# Fitting an antibody to the helices and loops of a LuxR-type domain

A surface that mixes oily side chains with hydroxyls, amides and exposed backbone poses a double problem. Covering the oily parts is favorable, but each polar group covered along with them gives up water and needs a new partner. Such is the site on our target, an HTH luxR-type domain-containing protein from Legionellales, and the binder is an antibody Fv. All structures and binding outcomes here come from computation, not measurement.

Target sequence: MTIDHVDNQIIKMIVNGCHVNDIAEDTNKSKRYILYRLSDLKTSFNCKTTPQLIYMLATSGLIK

Starting design: VH: EVQLVQSGAEVKKPGASVKVSCKASGYTLPSDSLHWVRQAPGQGLEWIGGIIPSLDLIKYRQKFQGRVTMTADTSTSTVYMELSSLRSEDTAVYYCARLQYVYIGGQLKNLMGVWGQGTLVTVSS VL: DVQVTQSPSSLSASVGDRVTITCRSSQSLLPSNGINLLSWYLHKPGKAPQLLIYEASNLHSGVPDRFSGSGSGTDFTLTISSLQPEDFATYYCMQLFDSPFTFGQGTKVEIK

Folding the sequences together gives this model.
Amino acid sequence: MTIDHVDNQIIKMIVNGCHVNDIAEDTNKSKRYILYRLSDLKTSFNCKTTPQLIYMLATSGLIK
Amino acid sequence: EVQLVQSGAEVKKPGASVKVSCKASGYTLPSDSLHWVRQAPGQGLEWIGGIIPSLDLIKYRQKFQGRVTMTADTSTSTVYMELSSLRSEDTAVYYCARLQYVYIGGQLKNLMGVWGQGTLVTVSS
Amino acid sequence: DVQVTQSPSSLSASVGDRVTITCRSSQSLLPSNGINLLSWYLHKPGKAPQLLIYEASNLHSGVPDRFSGSGSGTDFTLTISSLQPEDFATYYCMQLFDSPFTFGQGTKVEIK
């Protein structure tokens, strides 16, 4: 999976508890696009839910 | 089952740099992160930093910020740690370790159970 | 930074003894999701650290059941119910709650 600068912003915001609507507004992308990228990330990380993805990213110790 | 195989021992002079490799063999998940930990003679274990290779997300312990660089080559499943401006107190065994996630009883658990064999770096004049 | 402190720093024991090592964290390792992010390791010279216990109380695959972990929040205990000759080593707790990840100073267990 190829991660771009928008994906990095999605990761930062979701780990900090932002709603998809806020992420869409901040990145200047549609809500549908944000949900699509989150779905791709969950598939790549072999997890089913956004809270599981957040848990993995947050507990890695590597997100600012 | 995953194994981490590190590069061999290094002897360096003060002021030099060292680059240690850590190659994963077997299956790894994109969510896994690789962390570096060292142990100086007579000392405990010290975390240096880590990387999620699939995202190129990196964090260093502040004490090493500016002297350490971690990189990944996903085509060879290898992570590198380079430590520059070496001092005698950098003499240590350097380990890479894999942080992984397992699903138990409906809950996602994290654990750091797979470690490389260690790389002795000796800094002497 | 989260600091973890082990007690004792060293001990001598005989085969068959019950050994208890404690680890105290400078802040709670129990986030709102209820998971204590503390691990216990066995380390022998010339070998990689070996994971014994993860998330405070979970026995790692292949580790003998004489090892157990307990505790929550700030206070954690590793117990070896009946010490074996292969158990002399240095033991470390490690917190994975917050970066930087930190280890206790170690507990050296020596066989009398």

Numbering runs sequentially along each chain, without an antibody numbering scheme. Binder residues are marked heavy or light. Each candidate makes one or more swaps in the baseline, the best design so far.

## The surface around target Tyr55 and Gly61

The first candidate combines heavy Y101T and Y103R with light L37A and F101Y. It would seem that these swaps leave predicted affinity far lower. In the baseline, heavy Tyr101 lies against target Tyr55 and Met56, and hydrogen-bonds to target Thr59 and the backbone of Met56 and Ser60. Threonine probably cannot span that surface. The variant cannot be placed reliably, however, so no single swap takes the blame.

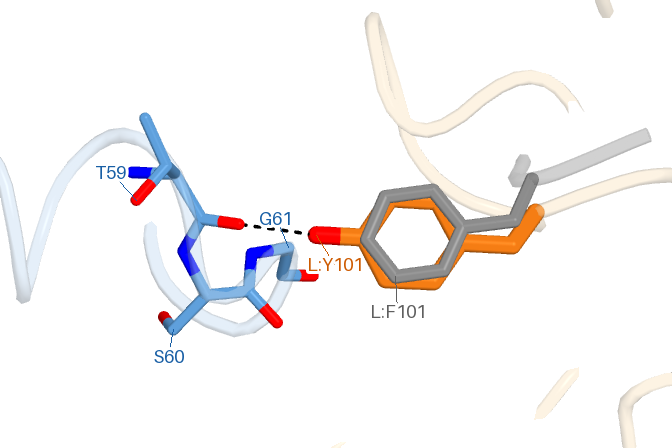
Light F101Y is shown near target Thr59, Ser60 and Gly61, with the old side chain gray, the new one orange and target residues blue. Only one of the repeated predictions is pictured each time, with dashes for its possible hydrogen bonds; some don't hold up in repeat predictions, and the text doesn't count them.

Next come heavy Y103N and light S99H. Modelled binding by this variant trails that of the baseline by a wide margin. Heavy Tyr103 only grazes target Gln52, whereas light Ser99 sits against target Gly61 and hydrogen-bonds to its backbone. A histidine ring may be too bulky for so close an approach, though no dependable structure confirms this.

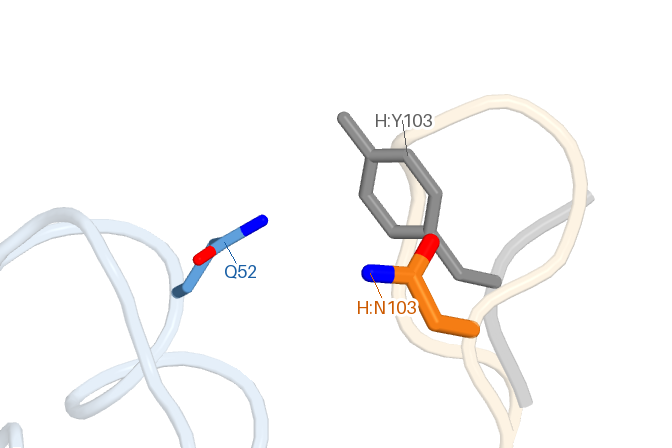
Heavy Y103N is shown beside target Gln52.

With light L37M alone, the predicted grip is about as tight as before, and the baseline stays. The leucine skims target Tyr55 and Thr59, while the longer, more flexible methionine settles against Thr59. A closer contact need not bring a net gain.

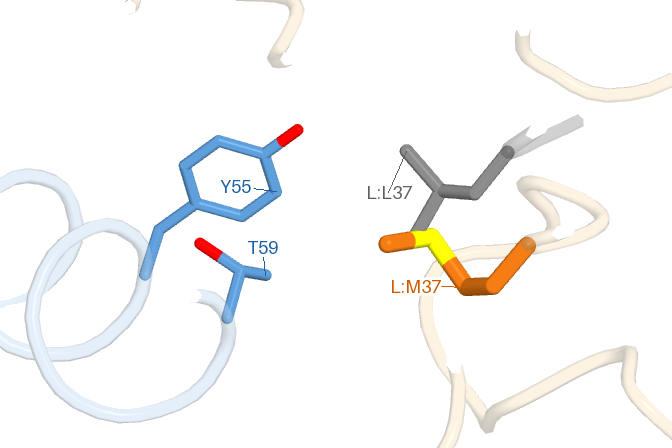
Light L37M is shown with target Tyr55 and Thr59.

As a result of heavy Y101V, L108I and K109L with light S99Q, much computed affinity is lost. Heavy Tyr101 and Leu108 jointly cover target Tyr55 and Met56 in the baseline, while heavy Lys109 has no lasting contact. Valine and isoleucine branch close to the backbone and may cover this helix poorly. The variant's placement is uncertain, and replacing light Ser99 could also contribute.

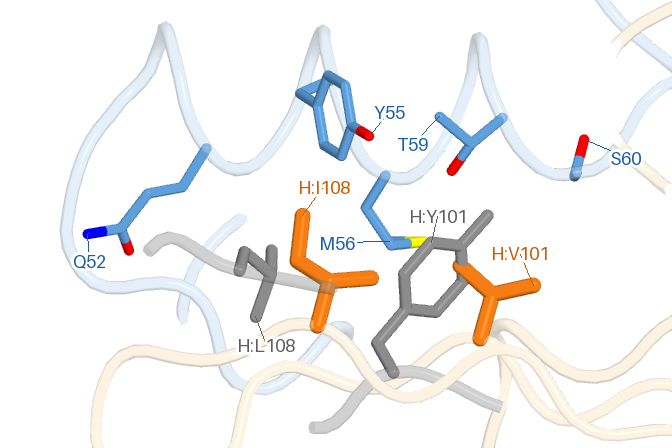
Heavy Y101V and L108I are shown with target Gln52, Tyr55, Met56, Thr59 and Ser60.

## Around target Ser60 and Leu62

Carrying heavy I52P and light L37K, the binder is expected to attach far less firmly. Heavy Ile52 normally rests on target Leu62, and light Leu37 lies at the edge of target Tyr55 and Thr59. No convincing complex emerges. Proline may distort the heavy CDR2 loop, and lysine may bring a charge where it cannot be satisfied.

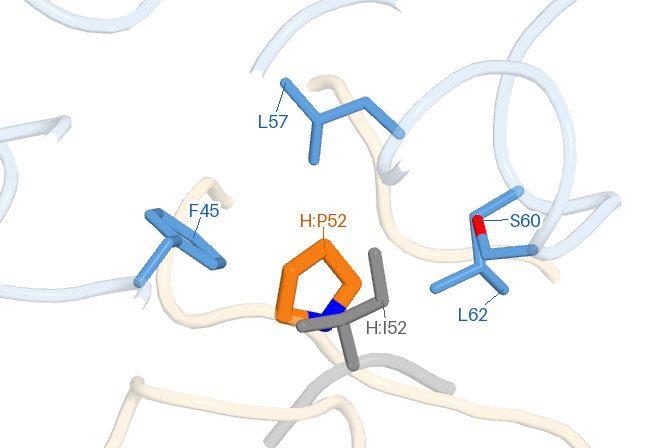
Heavy I52P is shown with target Phe45, Leu57, Ser60 and Leu62.

Heavy S33Y, on its own, would seem to leave predicted affinity lower. The serine lightly brushes target Ser60 and Leu62, and the tyrosine variant has no reliable placement. A light contact does not necessarily mean spare room, and the ring may simply not fit.

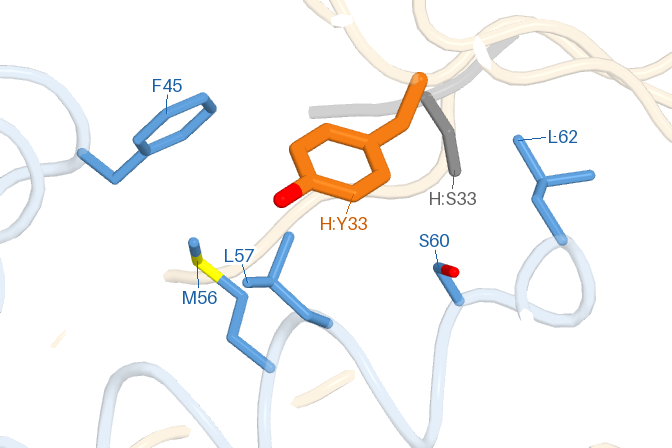
Heavy S33Y is shown among target Phe45, Met56, Leu57, Ser60 and Leu62.

Now take heavy T28I with light I35V, L37M and F101W. Predicted binding surpasses that of the baseline, and all four swaps are carried forward. Light Phe101 covers target Gly61, and the larger tryptophan extends over Ser60 as well. Light Met37 meets target Thr59, and heavy Asn110 gains a hydrogen bond to target Tyr55.

Meanwhile, light Val35 gives up the isoleucine's contact with target Tyr55, and light Ser99 sits less closely on Gly61. Heavy position 28 has no stable contact before or after. Tryptophan is a plausible contributor, since light L37M alone changes little, but this candidate does not isolate it.

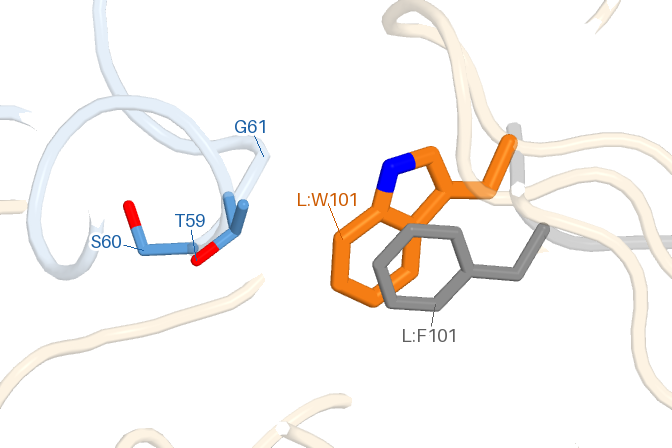
Light F101W is shown with target Thr59, Ser60 and Gly61.

With heavy Y103R and the reversal light W101F, the modelled grip is far looser than before. Heavy Tyr103 hydrogen-bonds to target Gln52 in this baseline, while arginine bonds to the backbone of target Asn46. Heavy Tyr101 and Leu108 both lose their packing against target Tyr55. Because light Phe101 still covers target Ser60 and Gly61, the disturbance at Tyr55 may matter more than the smaller ring.

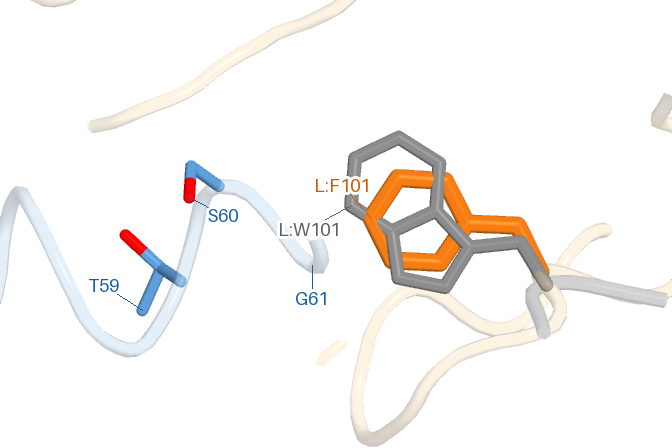
Light W101F is shown with target Thr59, Ser60 and Gly61.

As a result of heavy I51P and L55I, predicted affinity falls steeply. Heavy Ile51 has only a glancing contact with target Leu62, while heavy Leu55 nestles against target Ile3 and Phe45. The new contacts cannot be established. Proline, which restricts the backbone and lacks an amide hydrogen, may upset heavy CDR2, though the altered branching of heavy Ile55 could matter too.

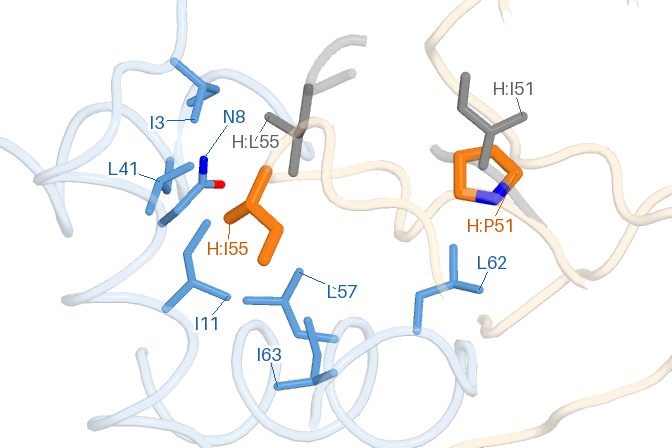
Heavy L55I and I51P are laid onto the earlier design's pose, near target Ile3, Ile11, Leu62 and Ile63.

## The target helix from Gln52 to Ser60

Carrying heavy Y101L and N110E, the binder is predicted to attach much less firmly. In the baseline, heavy Tyr101 bonds along this helix, and heavy Asn110 bonds to target Tyr55 through both side chain and backbone. Leucine has no hydroxyl, and glutamate replaces a neutral hydrogen-bond donor with a negative charge. Either could be costly, but there is no trustworthy pose to inspect.

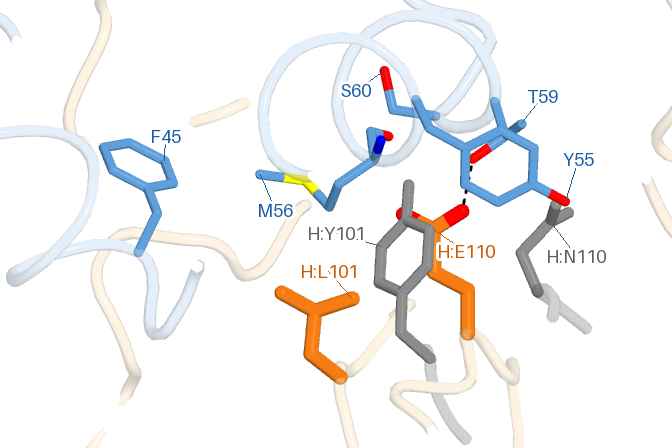
Heavy Y101L and N110E are shown with target Phe45, Tyr55, Met56, Thr59 and Ser60.

It would seem that heavy L99I and Y101H leave computed affinity far lower. Heavy Ile99 loses the leucine's contact with target Ser60. Heavy His101 still touches target Met56, but lacks the tyrosine's hydrogen bonds and its contact with Tyr55. Heavy Asn110 shifts a bond from target Tyr55 to the Thr59 backbone. A smaller polar ring apparently cannot do tyrosine's job, although both swaps remove contacts.

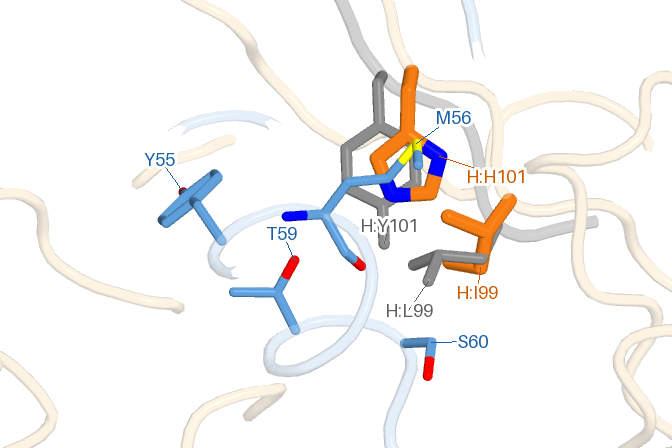
Heavy Y101H and L99I are shown with target Tyr55, Met56, Thr59 and Ser60.

For light E55T, modelled binding trails that of the baseline. The glutamate, which hydrogen-bonds to target Tyr55 in the starting design, only grazes it in this baseline, and threonine makes no steady contact. Heavy Asn110 again trades a bond to Tyr55 for one to the Thr59 backbone. Glutamate's reach or charge may help organize this polar edge.

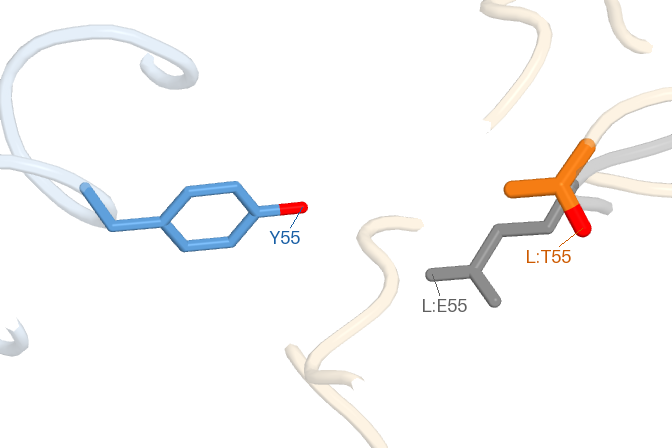
Light E55T is shown beside target Tyr55.

## From target Asn8 across to Thr59

With heavy L57Y and light P31L, the predicted grip is tighter than before, and both swaps join the baseline. Heavy Leu57 contacts target Ile63. Tyrosine keeps that contact, extends over target Ile11 and Asn8, and hydrogen-bonds to Asn8. A ring with a polar tip seems well suited to oily side chains beside an amide.

Light Leu31 brushes target Tyr55 and Thr59, where proline has no lasting contact. Elsewhere, packing spreads at target Ser44, Gln52 and Ile63, while heavy Asn110 loses a bond to Tyr55. The two swaps' contributions cannot be separated.

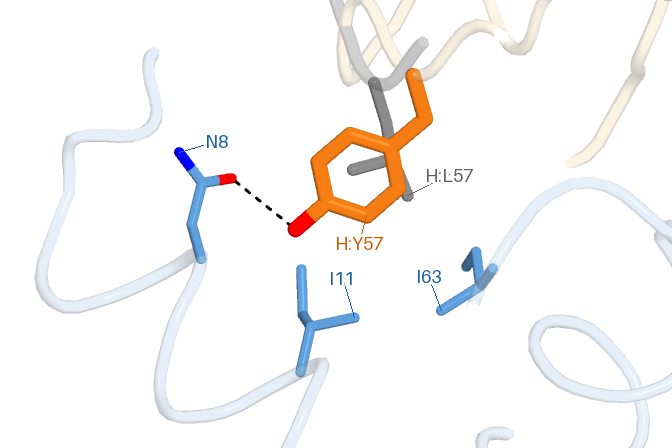
Heavy L57Y is shown with target Asn8, Ile11 and Ile63.

As a result of heavy I51F and light S99H, a great deal of predicted affinity is lost. Heavy Ile51 is marginal to target Leu62, so a ring there might disturb the antibody's own packing. Histidine again removes the serine that bonds to the target Gly61 backbone. Without a settled pose, both explanations remain open.

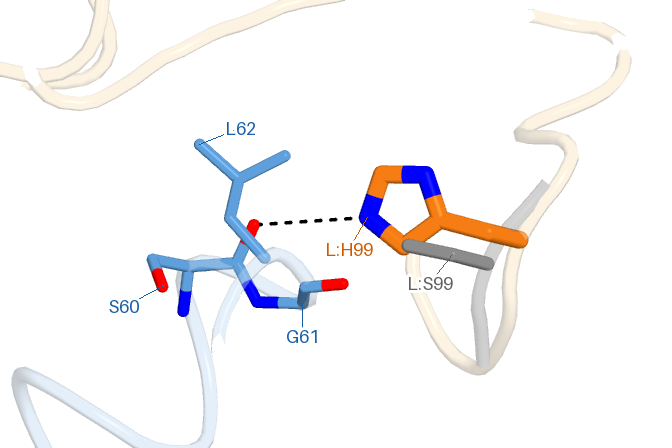
Light S99H is shown with target Ser60, Gly61 and Leu62.

Carrying heavy N110Q alone, the binder is expected to attach more firmly, and this becomes the baseline. The asparagine by now hydrogen-bonds to target Thr59. Glutamine offers the same amide on a longer arm and bonds to both the side chain and the backbone of Thr59, which probably explains the gain. Heavy Tyr103 also closes onto target Gln52 and light Leu31 onto Tyr55, while heavy Pro30 and Ser31 release target Ser44 and Phe45, respectively.

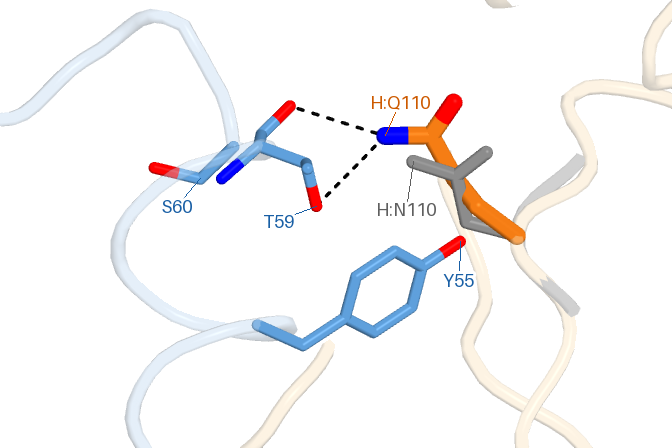
Heavy N110Q is shown with target Tyr55, Thr59 and Ser60.

## Target Phe45 and the neighboring helix

Heavy P30V, I52L, S54F and Q110L together would seem to leave modelled affinity lower. Heavy Val30 adds target Ser44 to the proline's contact with Phe45, heavy Leu52 keeps target Leu62 and Ile63, and heavy Phe54 merely skims target Ile3. Heavy Leu110 touches target Thr59 without glutamine's hydrogen bonds, and light Leu31 and Glu55 let go of Tyr55. The added oily surface apparently fails to repay these losses.

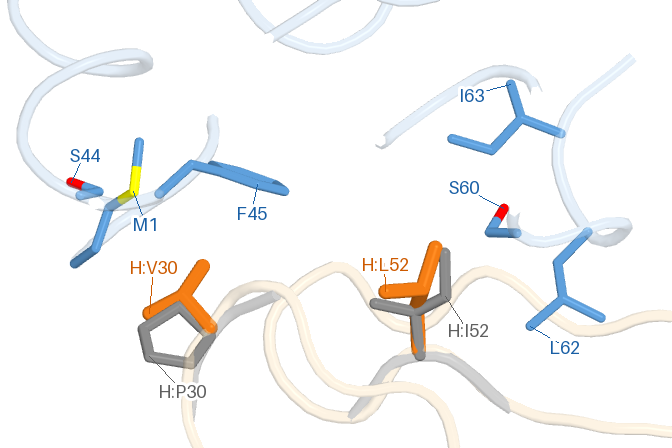
Heavy I52L and P30V are shown near target Ser44, Phe45, Leu62 and Ile63.

Consider heavy S31Y, G50V, Y103V and Q110S. Computed binding falls far behind that of the baseline, and the variant's position is unresolved. Heavy Ser31 and Gly50 lie by target Met56 and Leu62, where larger residues may crowd. Valine cannot reproduce the bonds from heavy Tyr103 to target Gln52 and the Asn46 backbone, and serine probably lacks the reach of heavy Gln110.

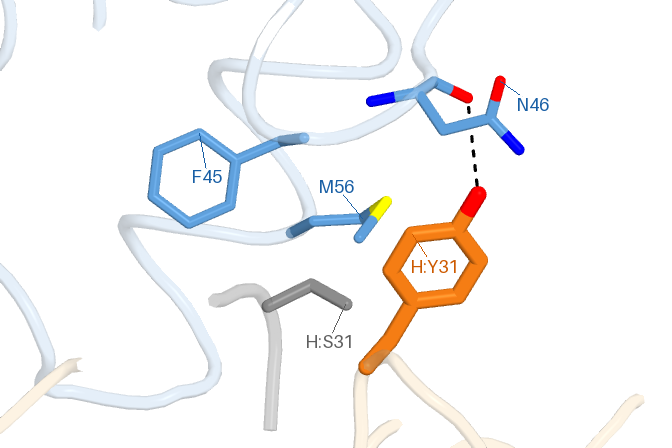
Heavy S31Y is shown with target Phe45, Asn46 and Met56.

With heavy L99T and light W101L, the predicted grip is much looser than before. Both original side chains lean on target Ser60, and neither replacement does, though light Leu101 retains Gly61. Heavy Tyr101 loses its bond to the Ser60 backbone, and heavy Tyr57 leaves target Asn8 for the Leu62 backbone. Shrinking these side chains seems to shift the wider interface, and new packing at target Phe45 and Leu62 does not compensate.

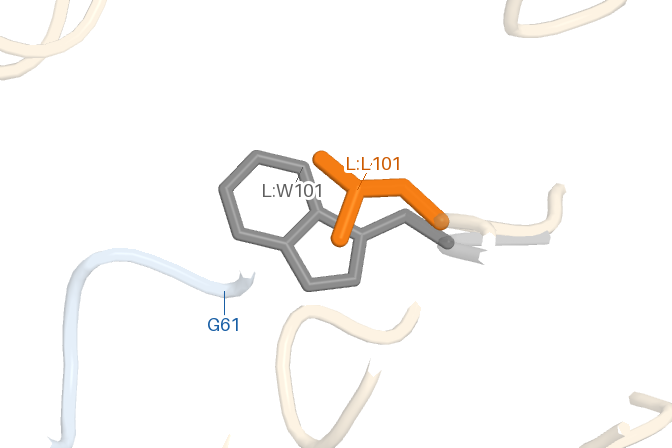
Light W101L is shown beside target Gly61, with the old binder laid onto the new pose.

## The whole interface

The best design is the baseline established by heavy N110Q. It carries heavy T28I, L57Y and N110Q with light P31L, I35V, L37M and F101W. It is predicted to bind far better than the start, and its interface is modelled with confidence.

Final design: VH: EVQLVQSGAEVKKPGASVKVSCKASGYILPSDSLHWVRQAPGQGLEWIGGIIPSLDYIKYRQKFQGRVTMTADTSTSTVYMELSSLRSEDTAVYYCARLQYVYIGGQLKQLMGVWGQGTLVTVSS VL: DVQVTQSPSSLSASVGDRVTITCRSSQSLLLSNGVNMLSWYLHKPGKAPQLLIYEASNLHSGVPDRFSGSGSGTDFTLTISSLQPEDFATYYCMQLFDSPWTFGQGTKVEIK

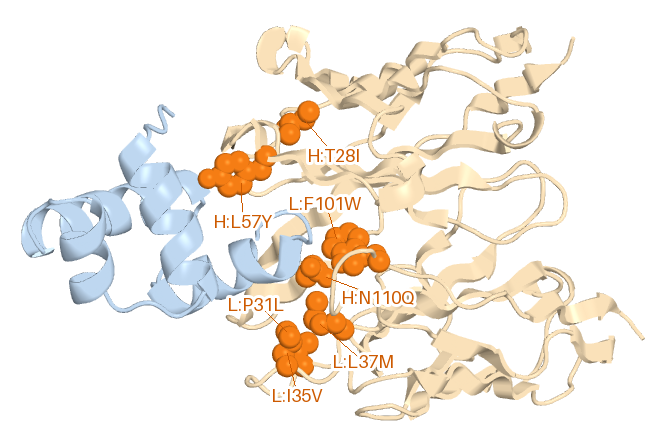
The whole final complex is shown with the target pale blue, the binder pale orange and side chains that differ from the start as orange spheres.

Along the target helix, the predictions favor side chains that combine reach with hydrogen bonding. Heavy Tyr101 appears central: every candidate replacing it fares far worse, although each carries other swaps. Heavy Gln110 at target Thr59 is the only improvement traced to a single swap. Light Glu55 is preferred to threonine beside target Tyr55, and heavy Tyr103 supplies a ring and hydroxyl near target Gln52 and Asn46.

Around target Ser60 and Gly61, the favored arrangement is nonpolar bulk from heavy Leu99 and light Trp101, with a small hydrogen-bonding residue at light Ser99. Heavy Ile52, Leu55 and Leu108 provide aliphatic cover for the target's oily surfaces, and heavy Tyr57 links such packing to target Asn8.

The predictions argue against tyrosine at heavy position 33. Less directly, since the swaps come in groups, they discourage proline at heavy 51 or 52, larger residues at light 99, smaller ones over target Ser60, and purely oily replacements for the hydrogen-bonding side chains of heavy CDR3.